The target is a HEPN domain-containing protein from Flavobacteriaceae, and the sequence used here may be just one domain of it.

Target sequence: MARKYLSQAKKELGKKEAFYIALEKALHNFLKAKLNIETSDISKEKITSLLEDRNIDAATINEFMEVLDDCDFARYTPTTNVMMQQEFDKAKQVITKIDKQL

The site is mostly helical. Acidic residues, including E24, E66, D69, D70 and D72, lie among the hydrophobic side chains of L27, L31, M65, L68, F73 and Y76, while loops contribute I42, S43, T77 and P78. The binder is a 118-residue nanobody, numbered sequentially along the chain rather than by an antibody scheme.

Starting design: QVQLQESGGGLVQPGGSLRLSCAASGSTSRINIYGWYRQVPGKERELVATINNRGKTGFADSARGRFTISRGNAKNTVYLQMNNLKPEDTAVYYCWSLEGWFGSVETWGQGTQVTVSS

The two are predicted to dock like this:
């Protein structure tokens, strides 16, 4: 399940720019597929609302939003290979949690 | 649409301090990251500091340890506190913001001049 969406990001581990672009795209594709939405013009509040409507718990929603925020922010701050691996693992965990609750 | 307006620039002696402010207005709910860039004439703009909606911060090497970045209570104002200023900090400072998650949109302020000279 999570492997399907995260395969490209896993390939790009260690390449900061490519990794975070791929991870962000993976999260986008997950949302599009599971919620049947266009994420290109969706606000943070709208994504939160859609997940709440699907009865995803607040802690899991917050974790998902945190990973999304980190993908953008990492491109504008120093990052390390350890940080990229940690973010990958967090993304895998959170999309697995969301999928189980859908 | 987002508009950014800087203030707080000016002339200061080496070793001095300045606080820059940036007021964001318009459709600010989609902003994920605020930051400060600076530009010396004839050179490209360079990143100085960033802050996200969760309070995480990042700094260029030239700023680390001397500058801090923070957000106001209403979250529509961003501050750059600059301490121990040096002549090489002389530049136009631009407030910058990044909106959107999957197709980011940048917005820039008009800039405020900071001059560090004796």
């Amino acid at each position: 399940m999570a492997r399907k969406y995260l395969s490209q990001a896993k390939k790009e581990l260690g390449k900061k720019e490519a990794f975070y672009i791929a991870l962000e795209k993976a999260l986008h594709n997950f949302l599009k597929a599971k919620l049947n939405i266009e994420t290109s013009d969706i606000s943070k509040e709208k994504i939160t609302s859609l997940l709440e409507d699907r009865n995803i718990d607040a802690a899991t929603i917050n974790e998902f939003m945190e990973v999304l925020d980190d993908c953008d922010f990492a491109r504008y701050t120093p990052t390390t290979n350890v940080m990229m691996q940690q973010e990958f693992d967090k993304a895998k965990q959170v999309i697995t949690k969301i999928d189980k609750q859908l | 649409q987002v508009q950014l307006q800087e203030s707080g620039g000016g002339l200061v002696q080496p070793g001095g301090s300045l606080r820059l402010s940036c007021a964001a207005s318009g459709s600010t709910s989609r902003i994920n990251i605020y930051g400060w860039y600076r530009q010396v004439p004839g050179k490209e703009r360079e990143l100085v500091a960033t802050i996200n909606n969760r309070g995480k911060t990042g700094f260029a090497d030239s700023a680390r340890g001397r500058f801090t970045i923070s957000r106001g209570n209403a979250k529509n104002t961003v501050y750059l506190q600059m301490n121990n200023l040096k002549p090489e900090d002389t530049a136009v400072y631009y407030c910058w913001s990044l909106e959107g998650w999957f197709g980011s949109v940048e917005t820039w302020g008009q800039g405020t001049q900071v001059t560090v000279s004796s």

All the structures and effects on binding described here come from computation, not experiment. Each variant is made from the best design so far, the current lead, and compared with it. Substitutions are always in the nanobody.

We begin with K56→R in CDR2, which leaves predicted binding unaffected. The lysine forms a salt bridge with the target's D70 and lies against its F73, and arginine does the same. Both offer a positive charge on a long, partly aliphatic arm, so they appear interchangeable here. The starting design remains the lead.

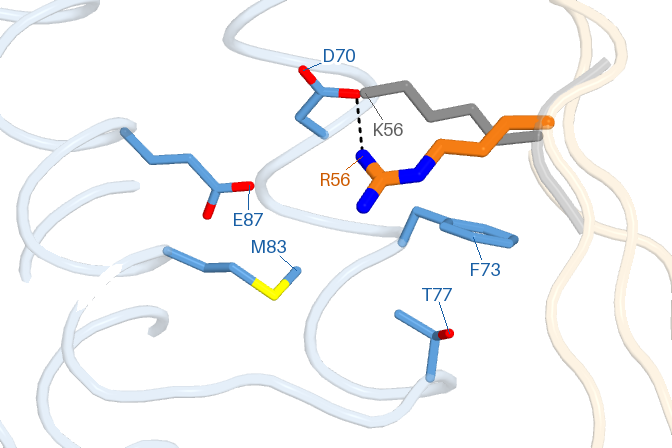
K56→R near the target's D70 and F73, with the old side chain in gray, the new one in orange and target residues in blue. These views use one predicted model apiece and draw its polar contacts as dashes; the text follows the consensus of the predictions, so the two can differ.

For R54→G, also in CDR2, the predicted change is a decrease in binding. The arginine hydrogen-bonds to the target's N62, rests against E66 and D69, and forms a salt bridge with D69. Glycine keeps none of this. New contacts elsewhere, including a salt bridge from the binder's R30 to the target's D41, evidently fail to make up for leaving this acidic patch without a partner. R54 stays.

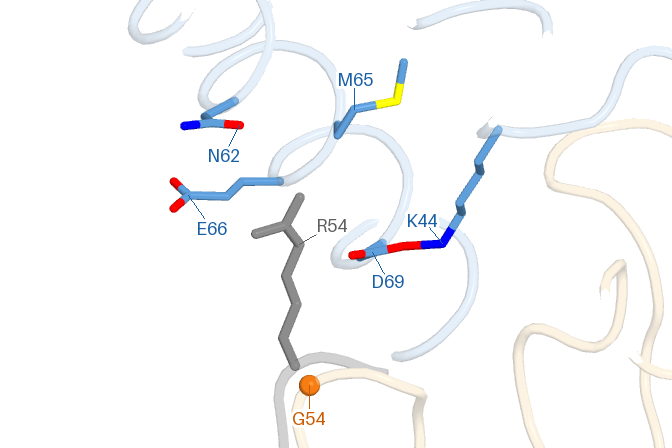
R54→G, with the target's N62, E66 and D69.

With K56→N and G58→F together in CDR2, modelled binding is about the same as for the current lead. Asparagine still touches the target's F73 but gives up the salt bridge to D70, while phenylalanine reaches the target's T77 and P78, where glycine made almost no contact. Among other shifts, the binder's R54 gains a salt bridge to E66 and its T50 loses a hydrogen bond to the Y76 backbone. Gains may be cancelling losses, but we cannot separate the two substitutions, and neither is kept.

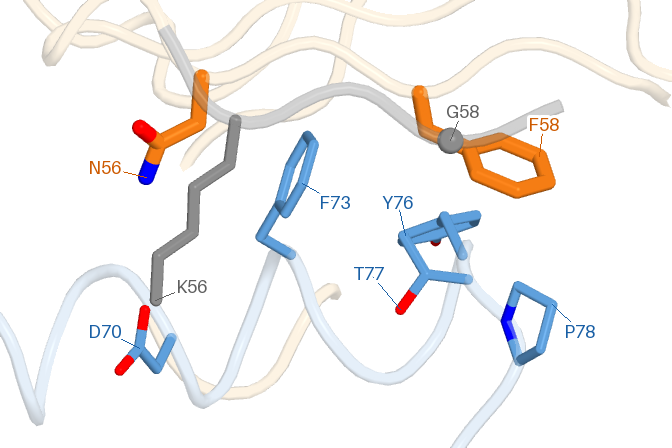
K56→N and G58→F, with the target's D70, F73, T77 and P78.

N32→T in CDR1 makes no real difference to predicted binding. The asparagine's hydrogen bond to the target's D72 goes, and threonine only grazes D72 and K44. The backbone of the binder's W101 picks up a hydrogen bond to D72, however, which may compensate. The lead is unchanged.

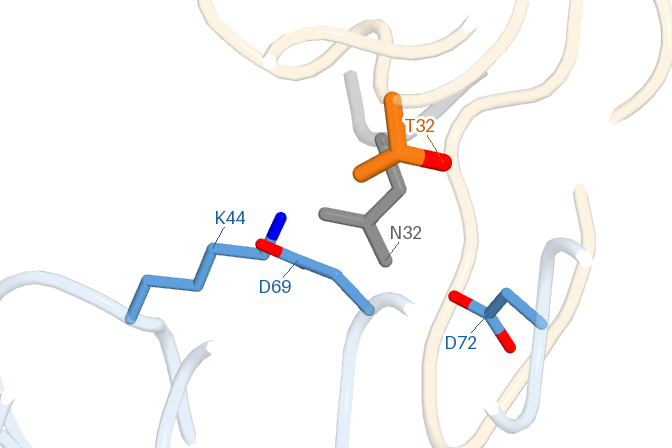
N32→T, with the target's K44, D69 and D72.

The next variant, G103→K in CDR3, increases computed binding. Neither residue holds a steady contact with the target in this comparison, so direct contacts do not explain it. What changes is the binder's nearby W101, which gains hydrogen bonds to the target's D69 and, through its backbone, D72. Replacing a flexible glycine may settle the loop, and a positive charge may suit the acidic site, though both are inferences. This variant becomes the current lead.

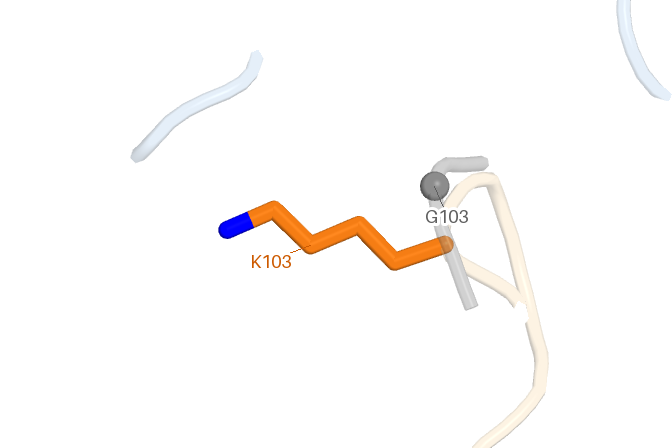
G103→K, with no target residue close enough to be drawn.

With F102→K in CDR3, binding is predicted to be weaker than for the current lead. The phenylalanine sits against the target's E24, H28, I42 and L68, and its backbone hydrogen-bonds to E24. Lysine retains only the H28 contact, and the neighbouring W101 loses its hydrogen bonds to D69 and D72. A slender, charged side chain seems a poor replacement for a ring in this partly hydrophobic patch, even with a glutamate nearby. F102 is retained.

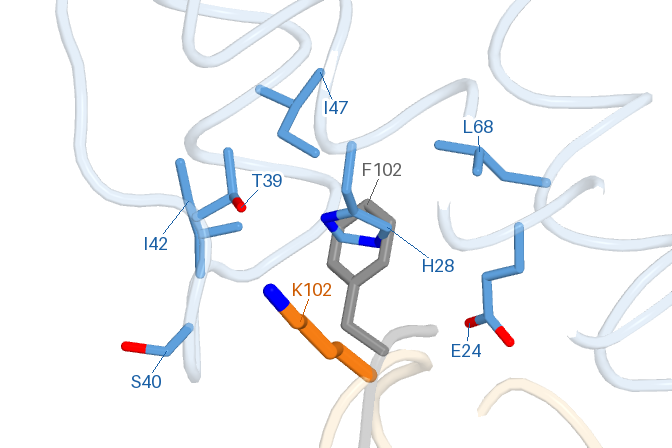
F102→K, with the target's E24, H28, I42 and L68.

S104→N, further along CDR3, improves predicted binding. Serine only brushes the target's R75 and Y76, whereas the longer asparagine donates a hydrogen bond to E24. The binder's F102 loses its own backbone bond to E24 but now reaches L27, W101 reaches I42, and R54 trades its hydrogen bond to N62 for a salt bridge to E66. The gain probably reflects both the new polar contact and a better-seated loop. The current lead now carries K103 and N104.

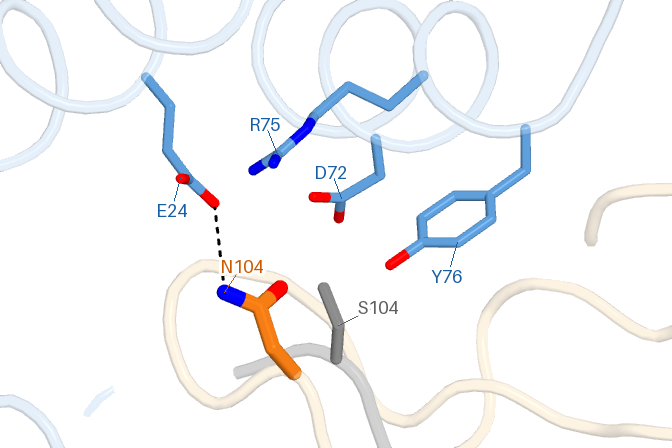
S104→N, with the target's E24, D72, R75 and Y76.

Pairing K56→R in CDR2 with V105→I in CDR3 brings no appreciable change in computed binding. Arginine preserves the contacts with the target's D70 and F73 and adds a salt bridge to E87, while position 105 has no lasting contact as either valine or isoleucine. The binder's L47 and T50 also gain contacts with the target's P78 and T77. These additions bring no net benefit, and the pair is not carried forward.

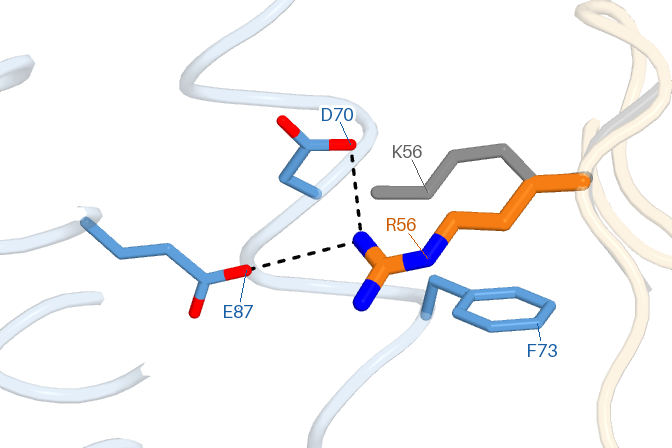
K56→R in the variant that also carries V105→I, with the target's D70, F73 and E87.

With N32→R in CDR1 and N52→R in CDR2, predicted binding is far weaker. In the current lead, N32 hydrogen-bonds to the target's D72 and N52 lies against F73. The variant cannot be placed on the target with any confidence, so there are no new contacts to interpret. Two long arginines may crowd positions that held compact residues, however acidic the surface, but either substitution or both could be responsible. Both are dropped.

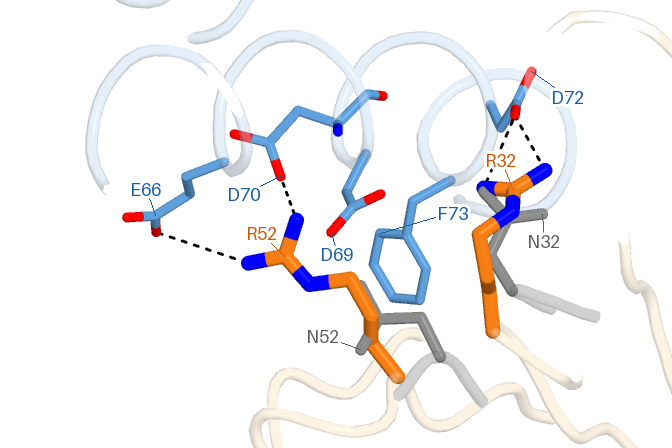
N32→R and N52→R, with the target's D69, D70, D72 and F73.

N104→D in CDR3 gives poorer predicted binding. The shape hardly changes, but the amide that donated a hydrogen bond to the target's E24 becomes a carboxylate, close to the like charges of E24 and D72. It does form a salt bridge with the target's R75, but repulsion probably outweighs that. The binder's W101 and F102 also lose the contacts with I42 and L27 that came with asparagine. N104 stays.

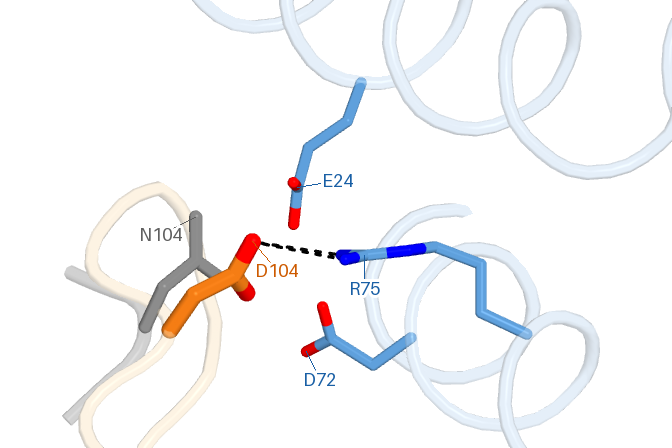
N104→D, with the target's E24, D72 and R75.

For I51→P in CDR2 combined with F102→Y in CDR3, the computed change is a large decrease in binding. The isoleucine scarcely meets the target's F73, while the phenylalanine is by now nestled among the target's E24, L27, H28, L31, I42 and L68. The variant yields no reliable bound structure. Proline could distort the strand leading into CDR2, or the tyrosine hydroxyl could fit badly in that pocket, and this pair cannot tell us which. The current lead stands.

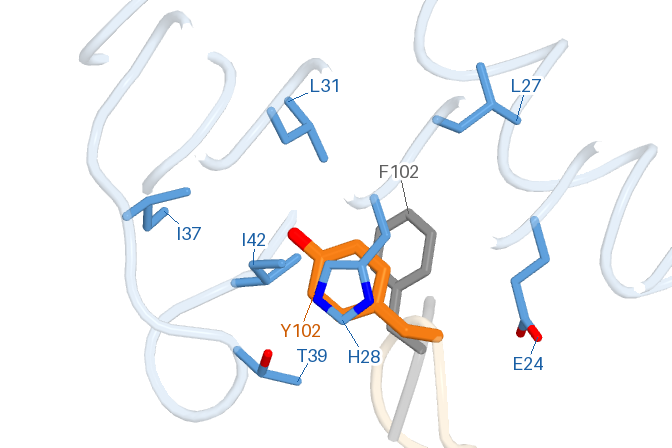
F102→Y, with the variant laid onto the earlier design's pose, among the target's E24, L27, H28, L31 and I42.

With I33→V in CDR1, modelled binding is about level with the current lead. Valine is one methyl group smaller but still meets the target's D72 and F73. The binder's N32 settles against D72, L47 against P78, and T50 hydrogen-bonds to T77, while K103 loses a contact it has in this lead with the target's S40. The smaller residue is tolerated but is not adopted at this point.

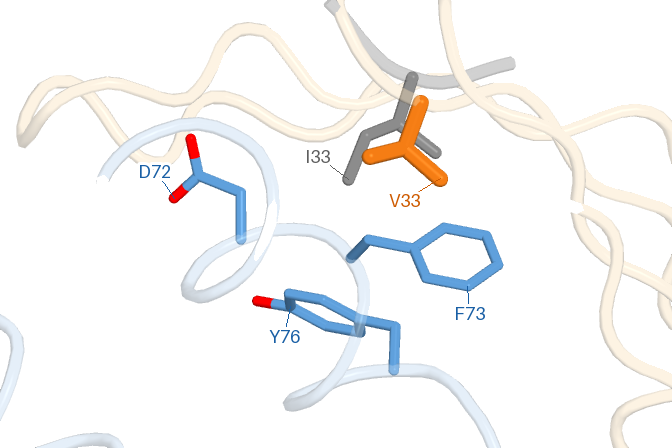
I33→V, with the target's D72, F73 and Y76.

K56→R in CDR2, this time alone on the current lead, leaves predicted binding essentially unchanged. Arginine again keeps the lysine's contacts with the target's D70 and F73 and adds the salt bridge to E87. An extra ion pair need not pay, perhaps because it must compete with water for both charges. The lysine remains.

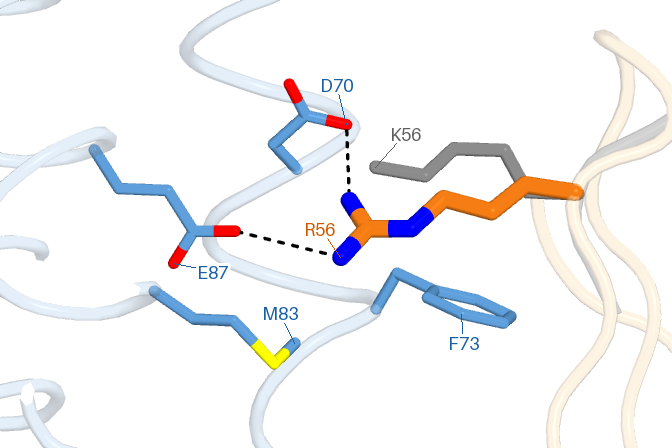
K56→R, with the target's D70, F73 and E87.

Combining N32→T and I33→V in CDR1 increases predicted binding. Threonine keeps the asparagine's hydrogen bond to the target's D72 and also presses against that residue, while valine maintains the contacts with D72 and F73. The binder's L47 and T50 engage P78 and T77, and R30 hydrogen-bonds to the backbone of the target's I42 as K103 lets go of that backbone and of S40.

Valine alone made no difference on this lead, and threonine alone made none on the starting design. The two compact, β-branched residues may fit better together, although threonine might also depend on the intervening CDR3 changes. The pair goes forward in the new lead.

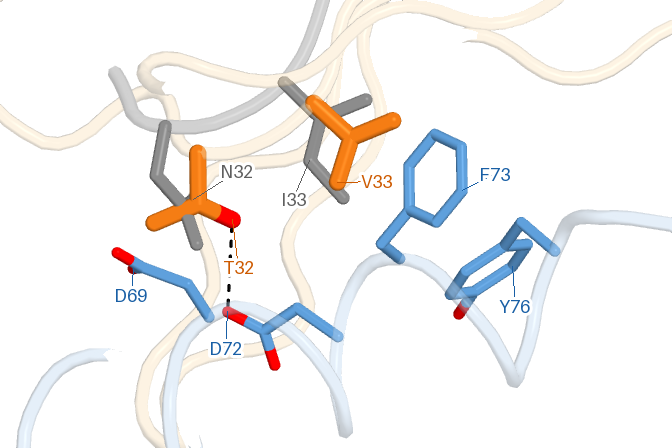
N32→T and I33→V, with the target's D69, D72, F73 and Y76.

With G100→Y in CDR3, binding is predicted to be far weaker than for the current lead. Glycine makes only glancing contact with the target's D72, and the large ring finds little more at I42, K44 and D72. Elsewhere the binder's W101 shifts toward the target's E24 and H28, L98 leaves D72, R30 loses its bond to I42, and T50 switches from T77 to the Y76 backbone. The substitution appears to displace the interface, and it is discarded.

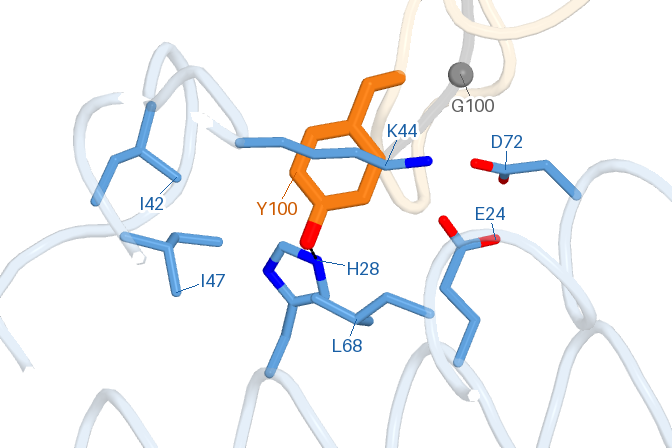
G100→Y, with the target's I42, K44 and D72.

G100→K gives much poorer computed binding. Like the glycine, lysine hardly touches the target's D72, and it forms no salt bridge there. The binder's R30, V33 and L47 lose contacts with I42, D72 and P78, respectively. These losses lie well outside CDR3, suggesting a shift in how the whole nanobody sits. The lead keeps its glycine.

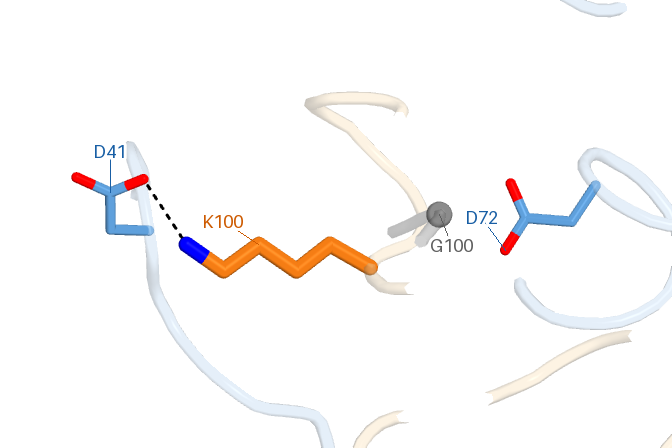
G100→K, with the target's D41 and D72.

For G100→Q, the prediction is a large decrease in binding. Glutamine does reach the target's K44, but the binder's W101 loses its packing against D69, F102 comes away from E24, and T50 again moves from T77 to the Y76 backbone. Aromatic, charged and neutral polar side chains all fare badly here. The likeliest reading is that the loop needs glycine's backbone freedom or its lack of bulk to seat the next two residues. G100 stays.

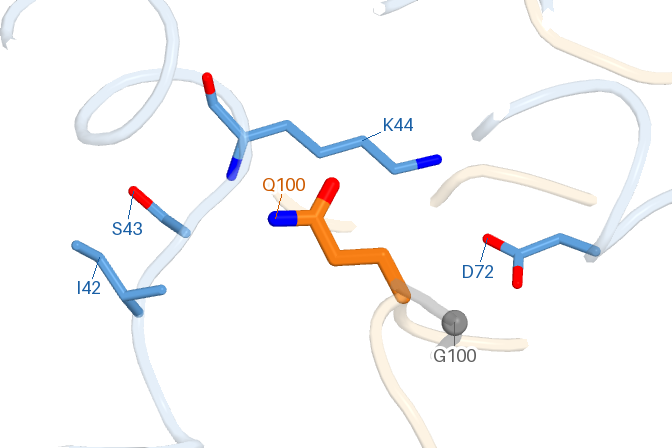
G100→Q, with the target's I42, S43, K44 and D72.

With W101→K and F102→N in CDR3, modelled binding is far weaker than for the current lead. The tryptophan spans the target's S43, K44, I47, M65, L68 and D69 and hydrogen-bonds to D69 and D72, while the phenylalanine fills the adjoining pocket. With both rings gone, no credible complex emerges. Losing so much hydrophobic contact is the probable cause, though we cannot divide the effect between the two positions. Neither substitution is kept.

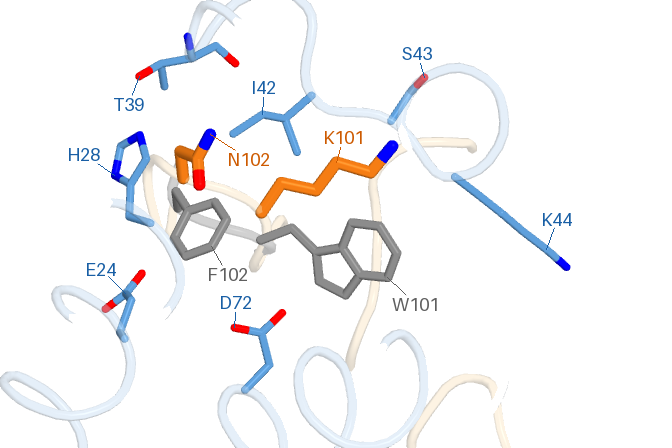
W101→K and F102→N, with the variant laid onto the earlier design's pose, near the target's E24, H28, I42, K44 and D72.

The best design overall therefore carries N32→T, I33→V, G103→K and S104→N. Its predicted binding is far better than that of the starting design, and its interface is modelled with confidence.

Final design: QVQLQESGGGLVQPGGSLRLSCAASGSTSRITVYGWYRQVPGKERELVATINNRGKTGFADSARGRFTISRGNAKNTVYLQMNNLKPEDTAVYYCWSLEGWFKNVETWGQGTQVTVSS

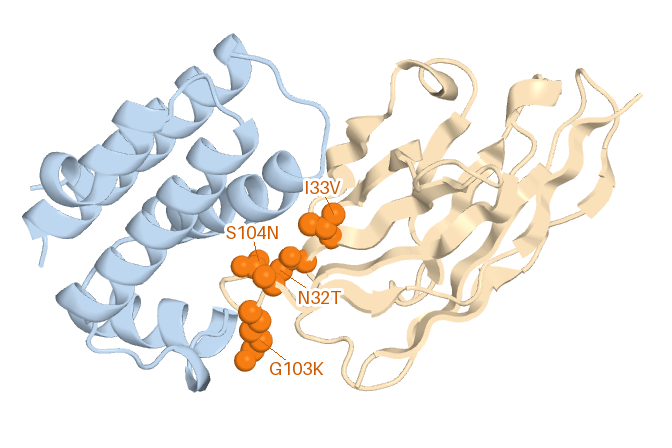
The whole final complex, with the target in pale blue, the binder in pale orange and the side chains that differ from the start as orange spheres.

Against this target, the predictions favor an aromatic pair in CDR3, with the binder's W101 over the target's I47, M65 and L68 and its F102 among L27, H28, L31 and I42. They favor glycine just before that pair, lysine over glycine just after it, and a neutral hydrogen-bond donor at 104 facing the target's E24. In CDR2, R54 serves the target's E66 and D69, and either lysine or arginine at 56 serves D70. Compact residues at 32 and 33 suit the target's D72 and F73, while the binder's W96 and L98, never varied here, cover the target's Y76.

The predictions argue against a bulky side chain at 100, a negative charge at 104, stripping the side chain from 54, and replacing the CDR3 aromatics with polar residues. Arginines at both 32 and 52, and proline at 51 with tyrosine at 102, are disfavored as pairs. Although the site is acidic, positive charge is favored only at certain positions, and only where it leaves the hydrophobic contacts and the shape of the loop intact.